User: The target is a GIY-YIG nuclease family protein from an Acetobacteraceae bacterium.

Target sequence: MPSSGMGRYYPLTNEEISQAVKVTRPGAYALGHINKGSAFCVDYIGRSDADLADCLKKHAEAKQYPYFKFMCLKSAKAAFEKECNLYHDFKPDGNDKHPEDSKGNTKEKCPRCPKI

Starting nanobody, numbered sequentially along the chain: QVQLQESGGGLVQAGSSLRLACAATGSISDIYSAGWYRQAPGKQRGMVAIIRRRLGTLYADSVKGRFTISRDNAKNTVYLQMNSLKPEDTATYYCHALDLTSSVSYPDFTSYWGQGTQVTVSS

Structure prediction before any mutation:
């Protein structure tokens, strides 16, 4: 079972997001559920290039996943790289394609595979 | 674009079963999720059951073991089999499909709703 390196999980609600993610920063996140053994199971991997809390709140409002983990990161590039590593580590069923780089001409590269 | 049409609601006695159907125009086999929400007067609309792309089903705790969601891709239809109905299941039931067109920075969710079908369960 791979590790996300993201610490504890939280209920995916606006209230929990506001209490846990108090700064406007890029970051990576995992959305998921708790299995019968009380372990967090990754269902979806994503990132935010700017405001992780606001991105997570969109997911909370969509009500598709009960729990999340997150990691604030120092840049959009770091967030993309972490998202890529998580995607390759977990290959979650909720993701249908590889993470996309930031829009524009930035040459962000996945650390795990050729960019496609 | 997805358009949704519900059928199968009605007035039934407690303990009865009903089967709701939601016929879609446009494919729902690739949609992010599809399913059923319900709203009773004076209450917030709440999730009942959804089928998530590649992740299976999610049920509200209040309906687990009594309701079963399924999808027939050939008929482009989502079903809700409702068994052991209780008066507290009385609500307008809405078919819902959810699409996600962006996963970077701001997820861009698009909701499609049916018009709703009334289910009334008498004691």
């Amino acid at each position: 079972m791979p590790s996300s390196g993201m610490g504890r999980y939280y209920p995916l609600t606006n209230e929990e997001i506001s209490q846990a993610v108090k700064v406007t920063r890029p970051g990576a996140y995992a959305l998921g559920h708790i299995n019968k053994g009380s372990a967090f199971c990754v269902d979806y991997i994503g990132r935010s290039d700017a405001d992780l809390a606001d991105c997570l709140k969109k997911h909370a409002e969509a009500k598709q996943y009960p729990y999340f983990k997150f990691m604030c990161l120092k840049s959009a590039k770091a967030a993309f790289e972490k998202e890529c590593n998580l995607y390759h580590d977990f290959k979650p069923d909720g993701n249908d394609k590889h993470p996309e780089d930031s829009k524009g001409n930035t040459k962000e590269k996945c650390p795990r595979c050729p960019k496609i | 674009q997805v358009q949704l049409q519900e059928s199968g609601g009605g007035l039934v006695q407690a303990g009865s079963s009903l089967r709701l159907a939601c016929a879609a125009t446009g494919s729902i086999s690739d949609i992010y999720s599809a399913g059923w929400y319900r709203q009773a007067p004076g209450k917030q609309r709440g999730m009942v059951a959804i089928i998530r792309r590649r992740l299976g089903t999610l049920y509200a705790d209040s309906v687990k073991g009594r309701f079963t969601i399924s999808r027939d891709n050939a008929k482009n239809t989502v079903y809700l089999q409702m068994n052991s109905l209780k008066p507290e299941d009385t609500a307008t039931y809405y078919c819902h499909a959810l699409d996600l067109t962006s996963s970077v920075s701001y997820p861009d969710f698009t909701s499609y709703w049916g018009q709703g079908t009334q289910v009334t369960v008498s004691s």

All effects come from comparing predicted complexes, so neither structures nor outcomes are measured.

What happens in the first round, with Ser103Thr, Val104Thr and Ser111Asn in the binder's CDR3?

Advisor: Predicted binding is reduced, so the starting design remains the template. Originally, Ser103 grazes target Tyr29, Tyr44 and Arg47, Val104 grazes target Arg47, Asp49 and Glu100, and Ser111 has no stable partner. The variant cannot be placed reliably, leaving the cause unclear.

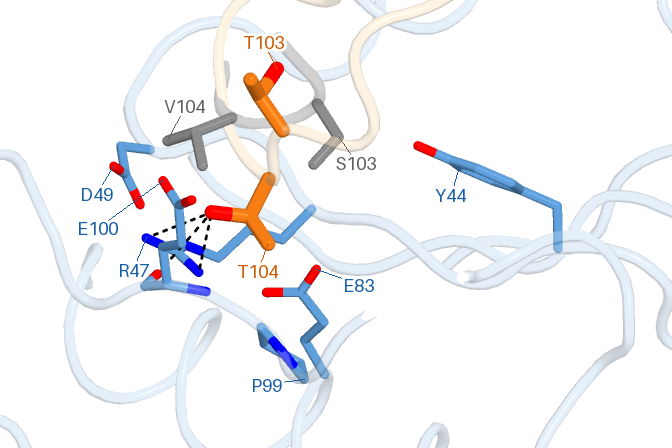
Val104Thr and Ser103Thr near target Tyr44, Arg47 and Glu100, with old side chains gray, new ones orange and target residues blue. Only one of the repeated predictions is pictured each time, with dashes for its possible hydrogen bonds; some don't hold up in repeat predictions, and the text doesn't count them.

User: What about Ser33Tyr in CDR1 with Leu98Asn in CDR3?

Advisor: The pair is predicted to be very damaging. In the template, Ser33 hydrogen-bonds to target Gln64 and Leu98 rests against it. No dependable binding mode emerges afterward, perhaps because tyrosine crowds the glutamine or asparagine offers too little nonpolar surface.

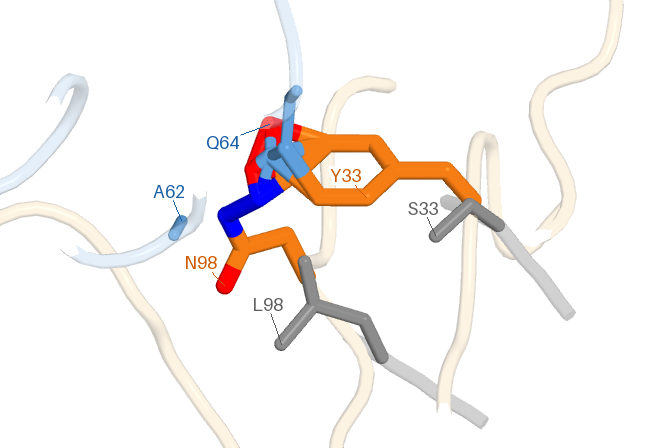
Ser33Tyr and Leu98Asn beside target Ala62 and Gln64.

User: And Arg53Gly and Leu55Glu in CDR2, with Leu98Asp?

Advisor: By the model, this variant is far less likely to bind, and its placement is uncertain. Glycine cannot keep Arg53's salt bridge to target Asp96. Leu55 lies against target Asp43, Tyr65, Asp93 and Gly94, where glutamate would probably be repelled, and Asp98 replaces the leucine supporting target Gln64.

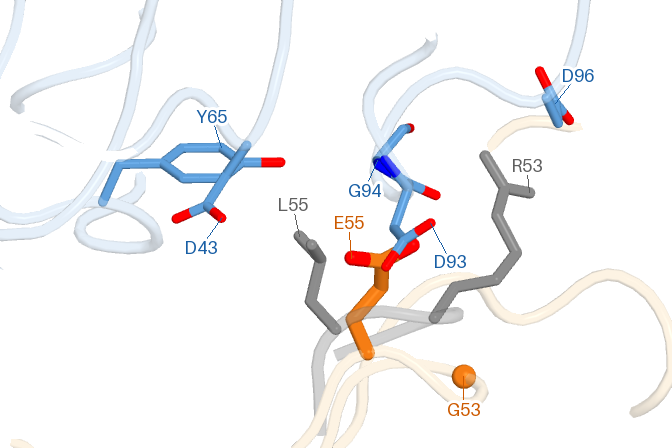
Leu55Glu and Arg53Gly overlaid on the earlier pose, near target Asp43, Asp93 and Asp96.

User: How do Tyr32Leu and Ala34Met in CDR1 fare with Val104Thr?

Advisor: Predicted binding is greatly improved, and all three enter the template. Leu32 still meets target Gln64 but loses tyrosine's packing and hydrogen bond with target Tyr65. Met34 has no lasting contact, and Thr104 only brushes target Glu100. Binder Met47, Leu55 and Leu98 gain packing against target Lys63, His33 and Ala62, respectively, while Arg52's hydrogen bond and Arg53's salt bridge disappear. These mixed shifts do not clearly explain the gain.

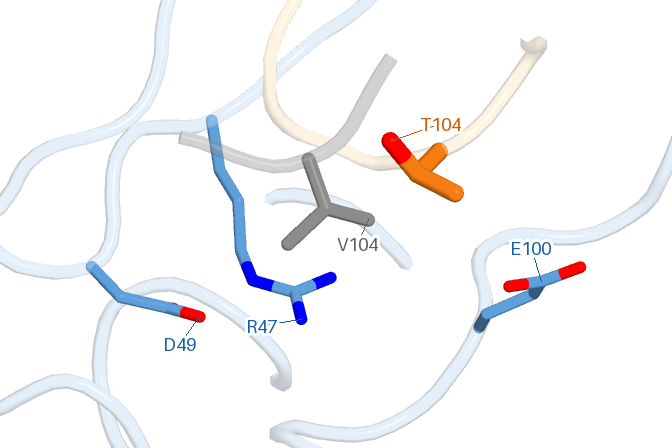
Val104Thr near target Arg47, Asp49 and Glu100.

User: What does Leu100Phe in CDR3 do?

Advisor: It is expected to help and is carried forward. Leucine has no consistent partner, whereas phenylalanine reaches target Tyr44, plausibly because a larger aromatic surface suits that ring. Binder Ser105 also gains a hydrogen bond to target Asp49, and Tyr106 now touches target Cys55.

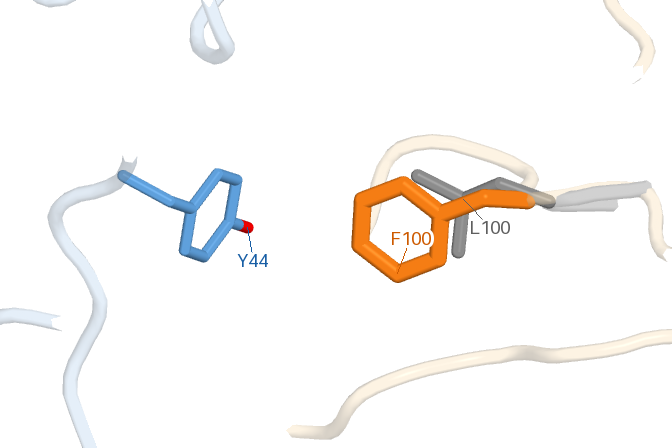
Leu100Phe beside target Tyr44.

User: What about Arg54Glu in CDR2 with Tyr106Trp in CDR3?

Advisor: Predicted affinity is much lower. Arg54's hydrogen bond to the backbone of target Asp93 gives way to glutamate bonds with target Tyr65 and the Gly94 backbone. Trp106 keeps contact with target Lys58 but loses Cys55 and the hydrogen bond to Asp54. Either negative charge near an acidic patch or the missing hydroxyl could be responsible.

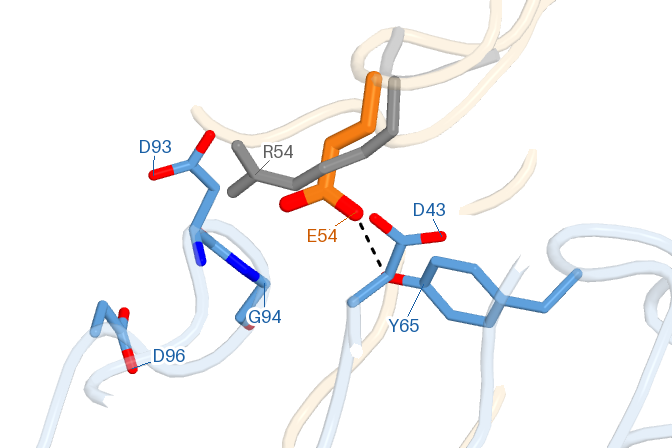
Arg54Glu among target Tyr65, Asp93, Gly94 and Asp96.

User: And Leu32Gly, Thr104Ser and Pro107Glu?

Advisor: Together they are expected to hurt badly, and no reliable complex emerges. The template's Leu32 contacts target Gln64, Thr104 meets target Glu100, and CDR3's Pro107 nestles against the target helix at Cys55, Lys58 and His59. Smaller side chains may sacrifice packing, while glutamate may loosen the loop.

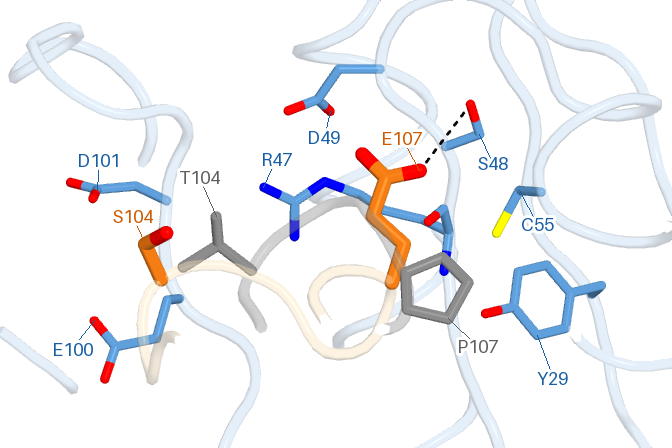
Pro107Glu and Thr104Ser near target Tyr29, Cys55 and Glu100.

User: What does Ser103Thr do alone?

Advisor: It is predicted to be tolerated, with binding about unchanged, and the template keeps serine. Ser103 has no regular partner here and threonine merely skims target Glu100, so the extra methyl seems to matter little.

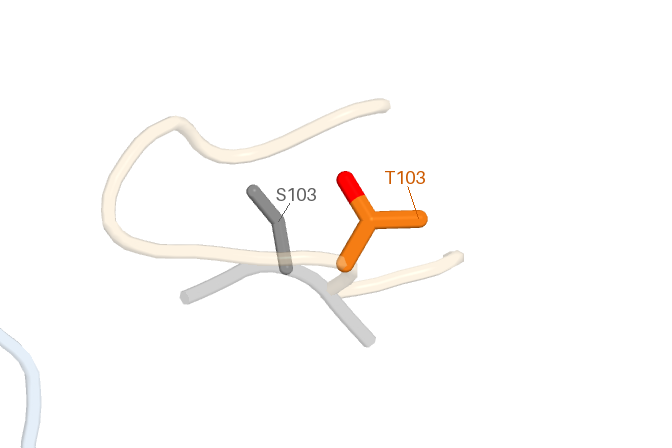
Ser103Thr, with no target residue close enough to draw.

User: And Asp30Ser in CDR1?

Advisor: Predicted binding is essentially unchanged, so Asp30 stays. Neither side chain holds a contact with the target, which may be why removing the charge has little effect.

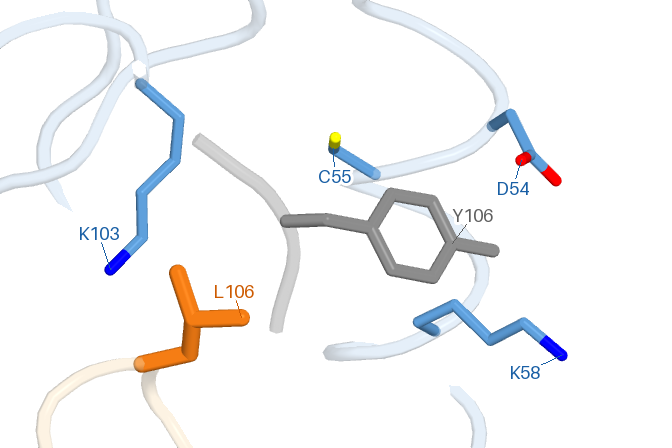
Asp30Ser, with no target residue within drawing range.

User: How about Leu98Phe with Tyr106Leu?

Advisor: Predicted binding is sharply reduced, with no trustworthy placement. Leu98 fits against target Ala62 and Gln64, where phenylalanine may be too bulky. Tyr106 lies along target Asp54, Cys55 and Lys58, and leucine cannot reproduce its hydrogen bond to the aspartate.

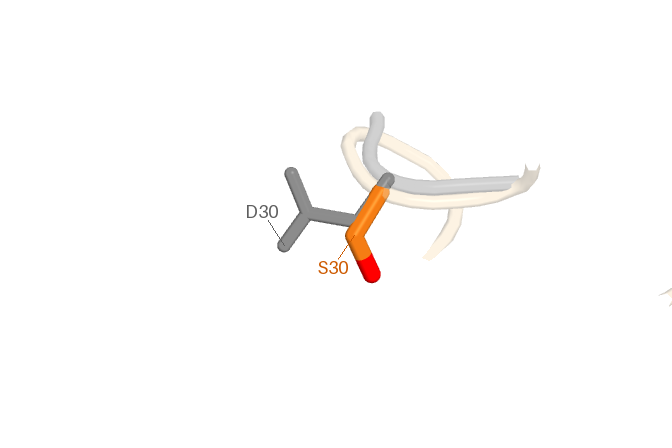
Tyr106Leu overlaid on the earlier pose, near target Asp54, Cys55 and Lys58.

User: What follows from Ile31Leu in CDR1 and Ser102Gly in CDR3?

Advisor: The pair is predicted to be advantageous and joins the template. Neither position steadily touches the target before or after, so the effect may come through loop shape. Binder Ile50 regains packing with target Gln64, Arg52 bonds to that residue's backbone again, and Leu55 returns to target Asp43. The packing gained in round four is lost.

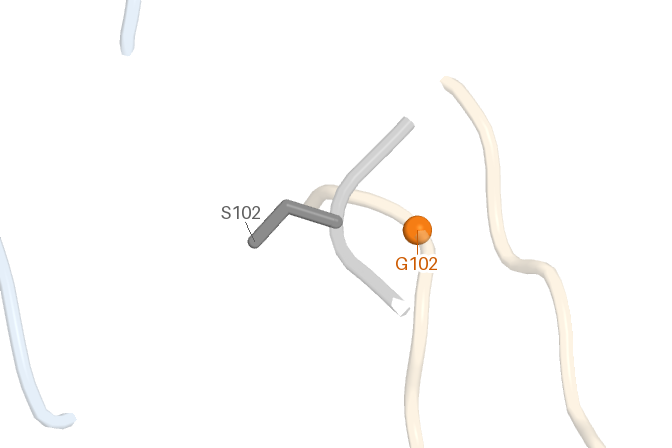
Ser102Gly, with the old binder overlaid on the new pose and no target residue nearby.

User: What about Ile50Thr in CDR2 with Pro107Tyr?

Advisor: The model makes this variant much less likely to bind and cannot settle its position. Threonine offers target Gln64 less nonpolar surface than Ile50 does, and tyrosine may not fit proline's place against target Cys55, Lys58 and His59.

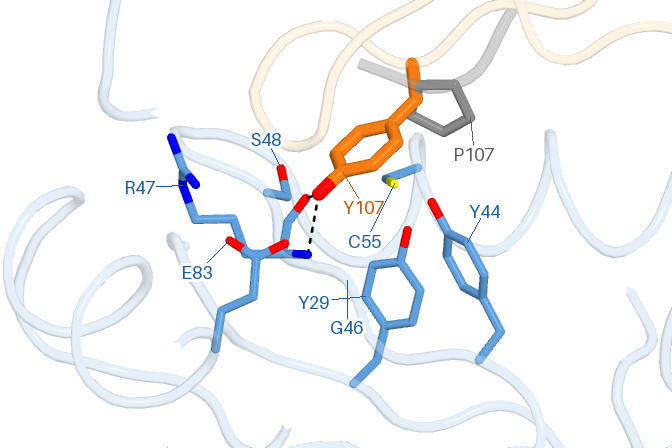
Pro107Tyr near target Tyr29, Tyr44, Arg47 and Cys55.

User: And Leu98Ile, Ser105Trp and Phe109Val, all in CDR3?

Advisor: They are predicted to be highly damaging. Residue 98 moves from target Gln64 to Ala62, Trp105 keeps target Arg47 and adds target Ser102, and Val109 retains target Ala62 but loses His59. The binder shifts, and Ser33, Ile50 and Arg52 all release target Gln64, a loss the new contacts apparently cannot offset.

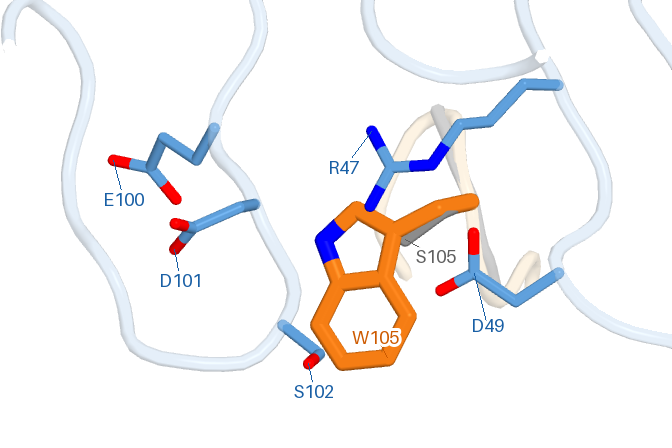
Ser105Trp near target Arg47, Asp49 and Ser102.

User: How do Leu32Phe, Leu58Arg and Thr104Pro fare?

Advisor: Predicted affinity is far lower. Phe32 adds contact with target Tyr65, but Arg58 in CDR2 touches only target Pro66, where leucine also meets Gln64. Pro104 retains target Tyr29 and Tyr44 while losing threonine's hydrogen bonds to target Glu83 and the Arg47 backbone. Proline has neither a hydroxyl nor a backbone NH, which may account for part of the decline.

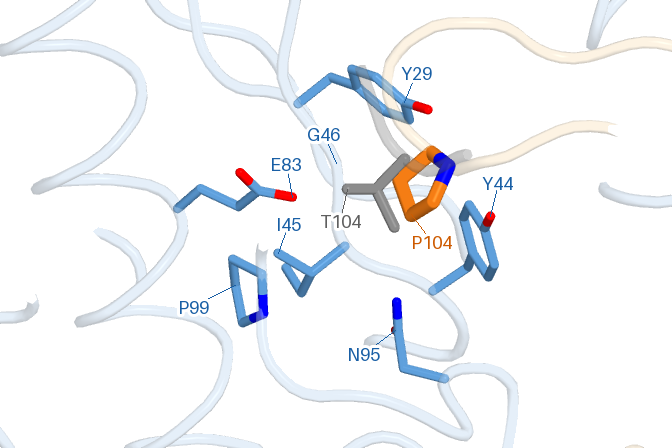
Thr104Pro among target Tyr29, Tyr44 and Glu83.

User: What about Arg52Asp with Leu58Tyr in CDR2?

Advisor: This is expected to hurt considerably. Asp52 loses arginine's hydrogen bond to the backbone of target Gln64, probably lacking both the reach and the donor groups. Tyr58 leaves target Gln64 and Pro66. Binder Arg54 gains a salt bridge to target Asp43, but Ile50 and Leu55 lose packing.

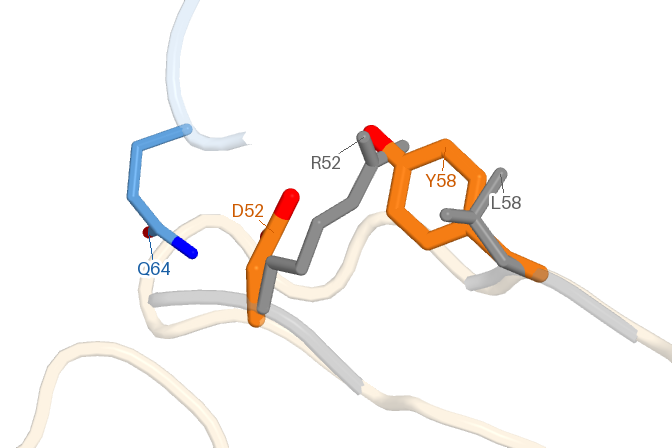
Leu58Tyr and Arg52Asp near target Gln64, with the old binder overlaid on the new pose.

User: And Ile50Glu with Phe100Ile?

Advisor: Predicted binding is greatly reduced. Glu50 loses isoleucine's contact with target Gln64, while residue 100 stays marginal near target Tyr44. Binder Arg52 loses its hydrogen bond, Leu55 loses some packing, and Asp30 approaches the like-charged target Asp96. A charge at position 50 may unsettle CDR2, though this round does not isolate it.

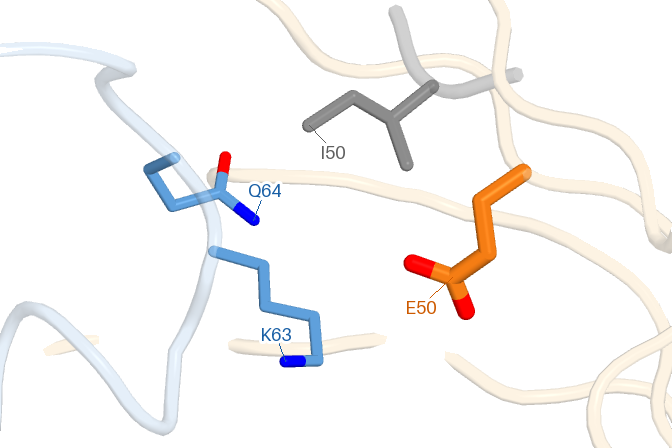
Ile50Glu beside target Lys63 and Gln64.

User: What happens with Leu32Ser, Leu58His and Pro107Val?

Advisor: The combination is predicted to be severely damaging. Ser32 still touches target Gln64, and Val107 preserves proline's helix contacts. His58, however, loses target Gln64 and Pro66, and binder Ile50, Arg52 and Leu55 also shed contacts, suggesting that the trouble lies in CDR2.

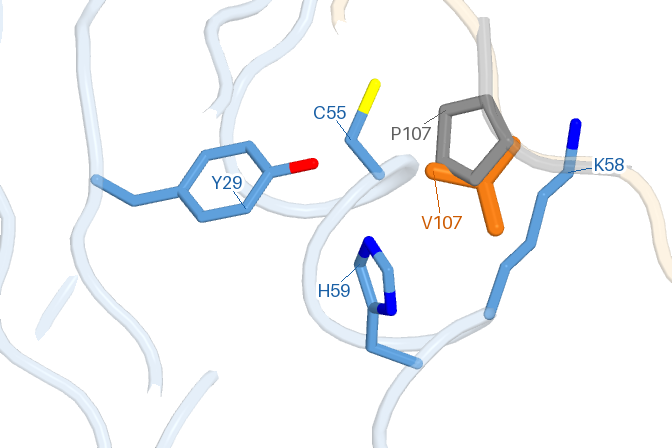
Pro107Val near target Cys55, Lys58 and His59.

User: What does Leu58Lys do alone?

Advisor: Predicted affinity is much lower. Lysine gives up leucine's packing against target Gln64 and Pro66. Binder Ile50 and Arg52 also let go of that glutamine, and Leu55 leaves target Asp43. Because this change stands alone, it suggests that Leu58's nonpolar fit helps seat the whole loop.

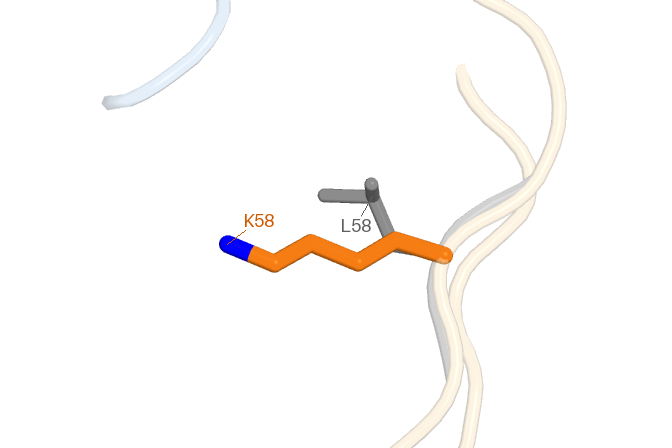
Leu58Lys, with the old binder overlaid on the new pose and no target residue in range.

User: And Leu55Gln, Leu58Asn and Phe100Leu?

Advisor: By the model, binding is far less likely. Gln55 only grazes target Asp43 and Tyr65 and loses Asp93 and Gly94. Asn58 disengages, and Ile50 loses target Gln64. Leu100 sits more firmly against target Tyr44, apparently too little to compensate for the polar replacements in CDR2.

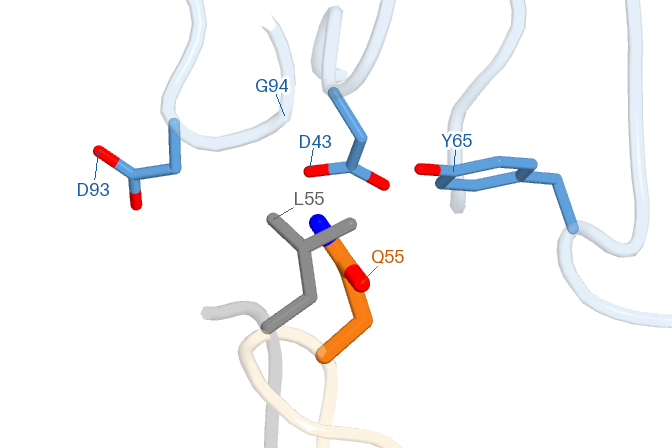
Leu55Gln among target Asp43, Tyr65, Asp93 and Gly94.

User: Which design comes out best, and what does this target want from a binder?

Advisor: The best carries Ile31Leu, Tyr32Leu, Ala34Met, Leu100Phe, Ser102Gly and Val104Thr. Its predicted binding is greatly improved over the start, and its interface is modelled with confidence.

Final sequence: QVQLQESGGGLVQAGSSLRLACAATGSISDLLSMGWYRQAPGKQRGMVAIIRRRLGTLYADSVKGRFTISRDNAKNTVYLQMNSLKPEDTATYYCHALDFTGSTSYPDFTSYWGQGTQVTVSS

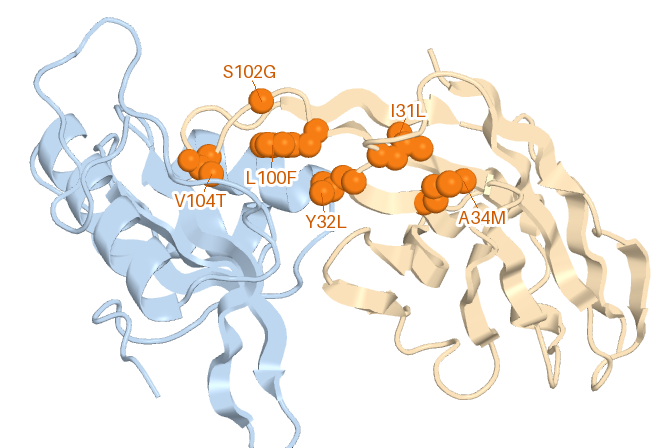
The whole final complex, with the target pale blue, the binder pale orange and side chains that differ from the start as orange spheres.

The predictions favor surrounding target Gln64 with aliphatic side chains at binder positions 32, 50, 58 and 98, plus hydrogen bonds from Ser33 and Arg52. Nearby, they favor Leu55 against target Tyr65 and its neighbors, and Arg53 and Arg54 facing the acidic loop around target Asp96. In CDR3, Pro107 and Phe109 cover the target helix around His59, while Thr104 hydrogen-bonds to target Tyr29, Arg47 and Glu83. Phenylalanine is preferred to leucine at position 100, although its final contact is slight.

The predictions disfavor acidic replacements in CDR2, polar or charged substitutes for its packing residues, added bulk at positions 33, 98 and 107, and proline at 104. Most of these warnings are inferred from combined changes; keeping leucine at position 58 has the most direct support.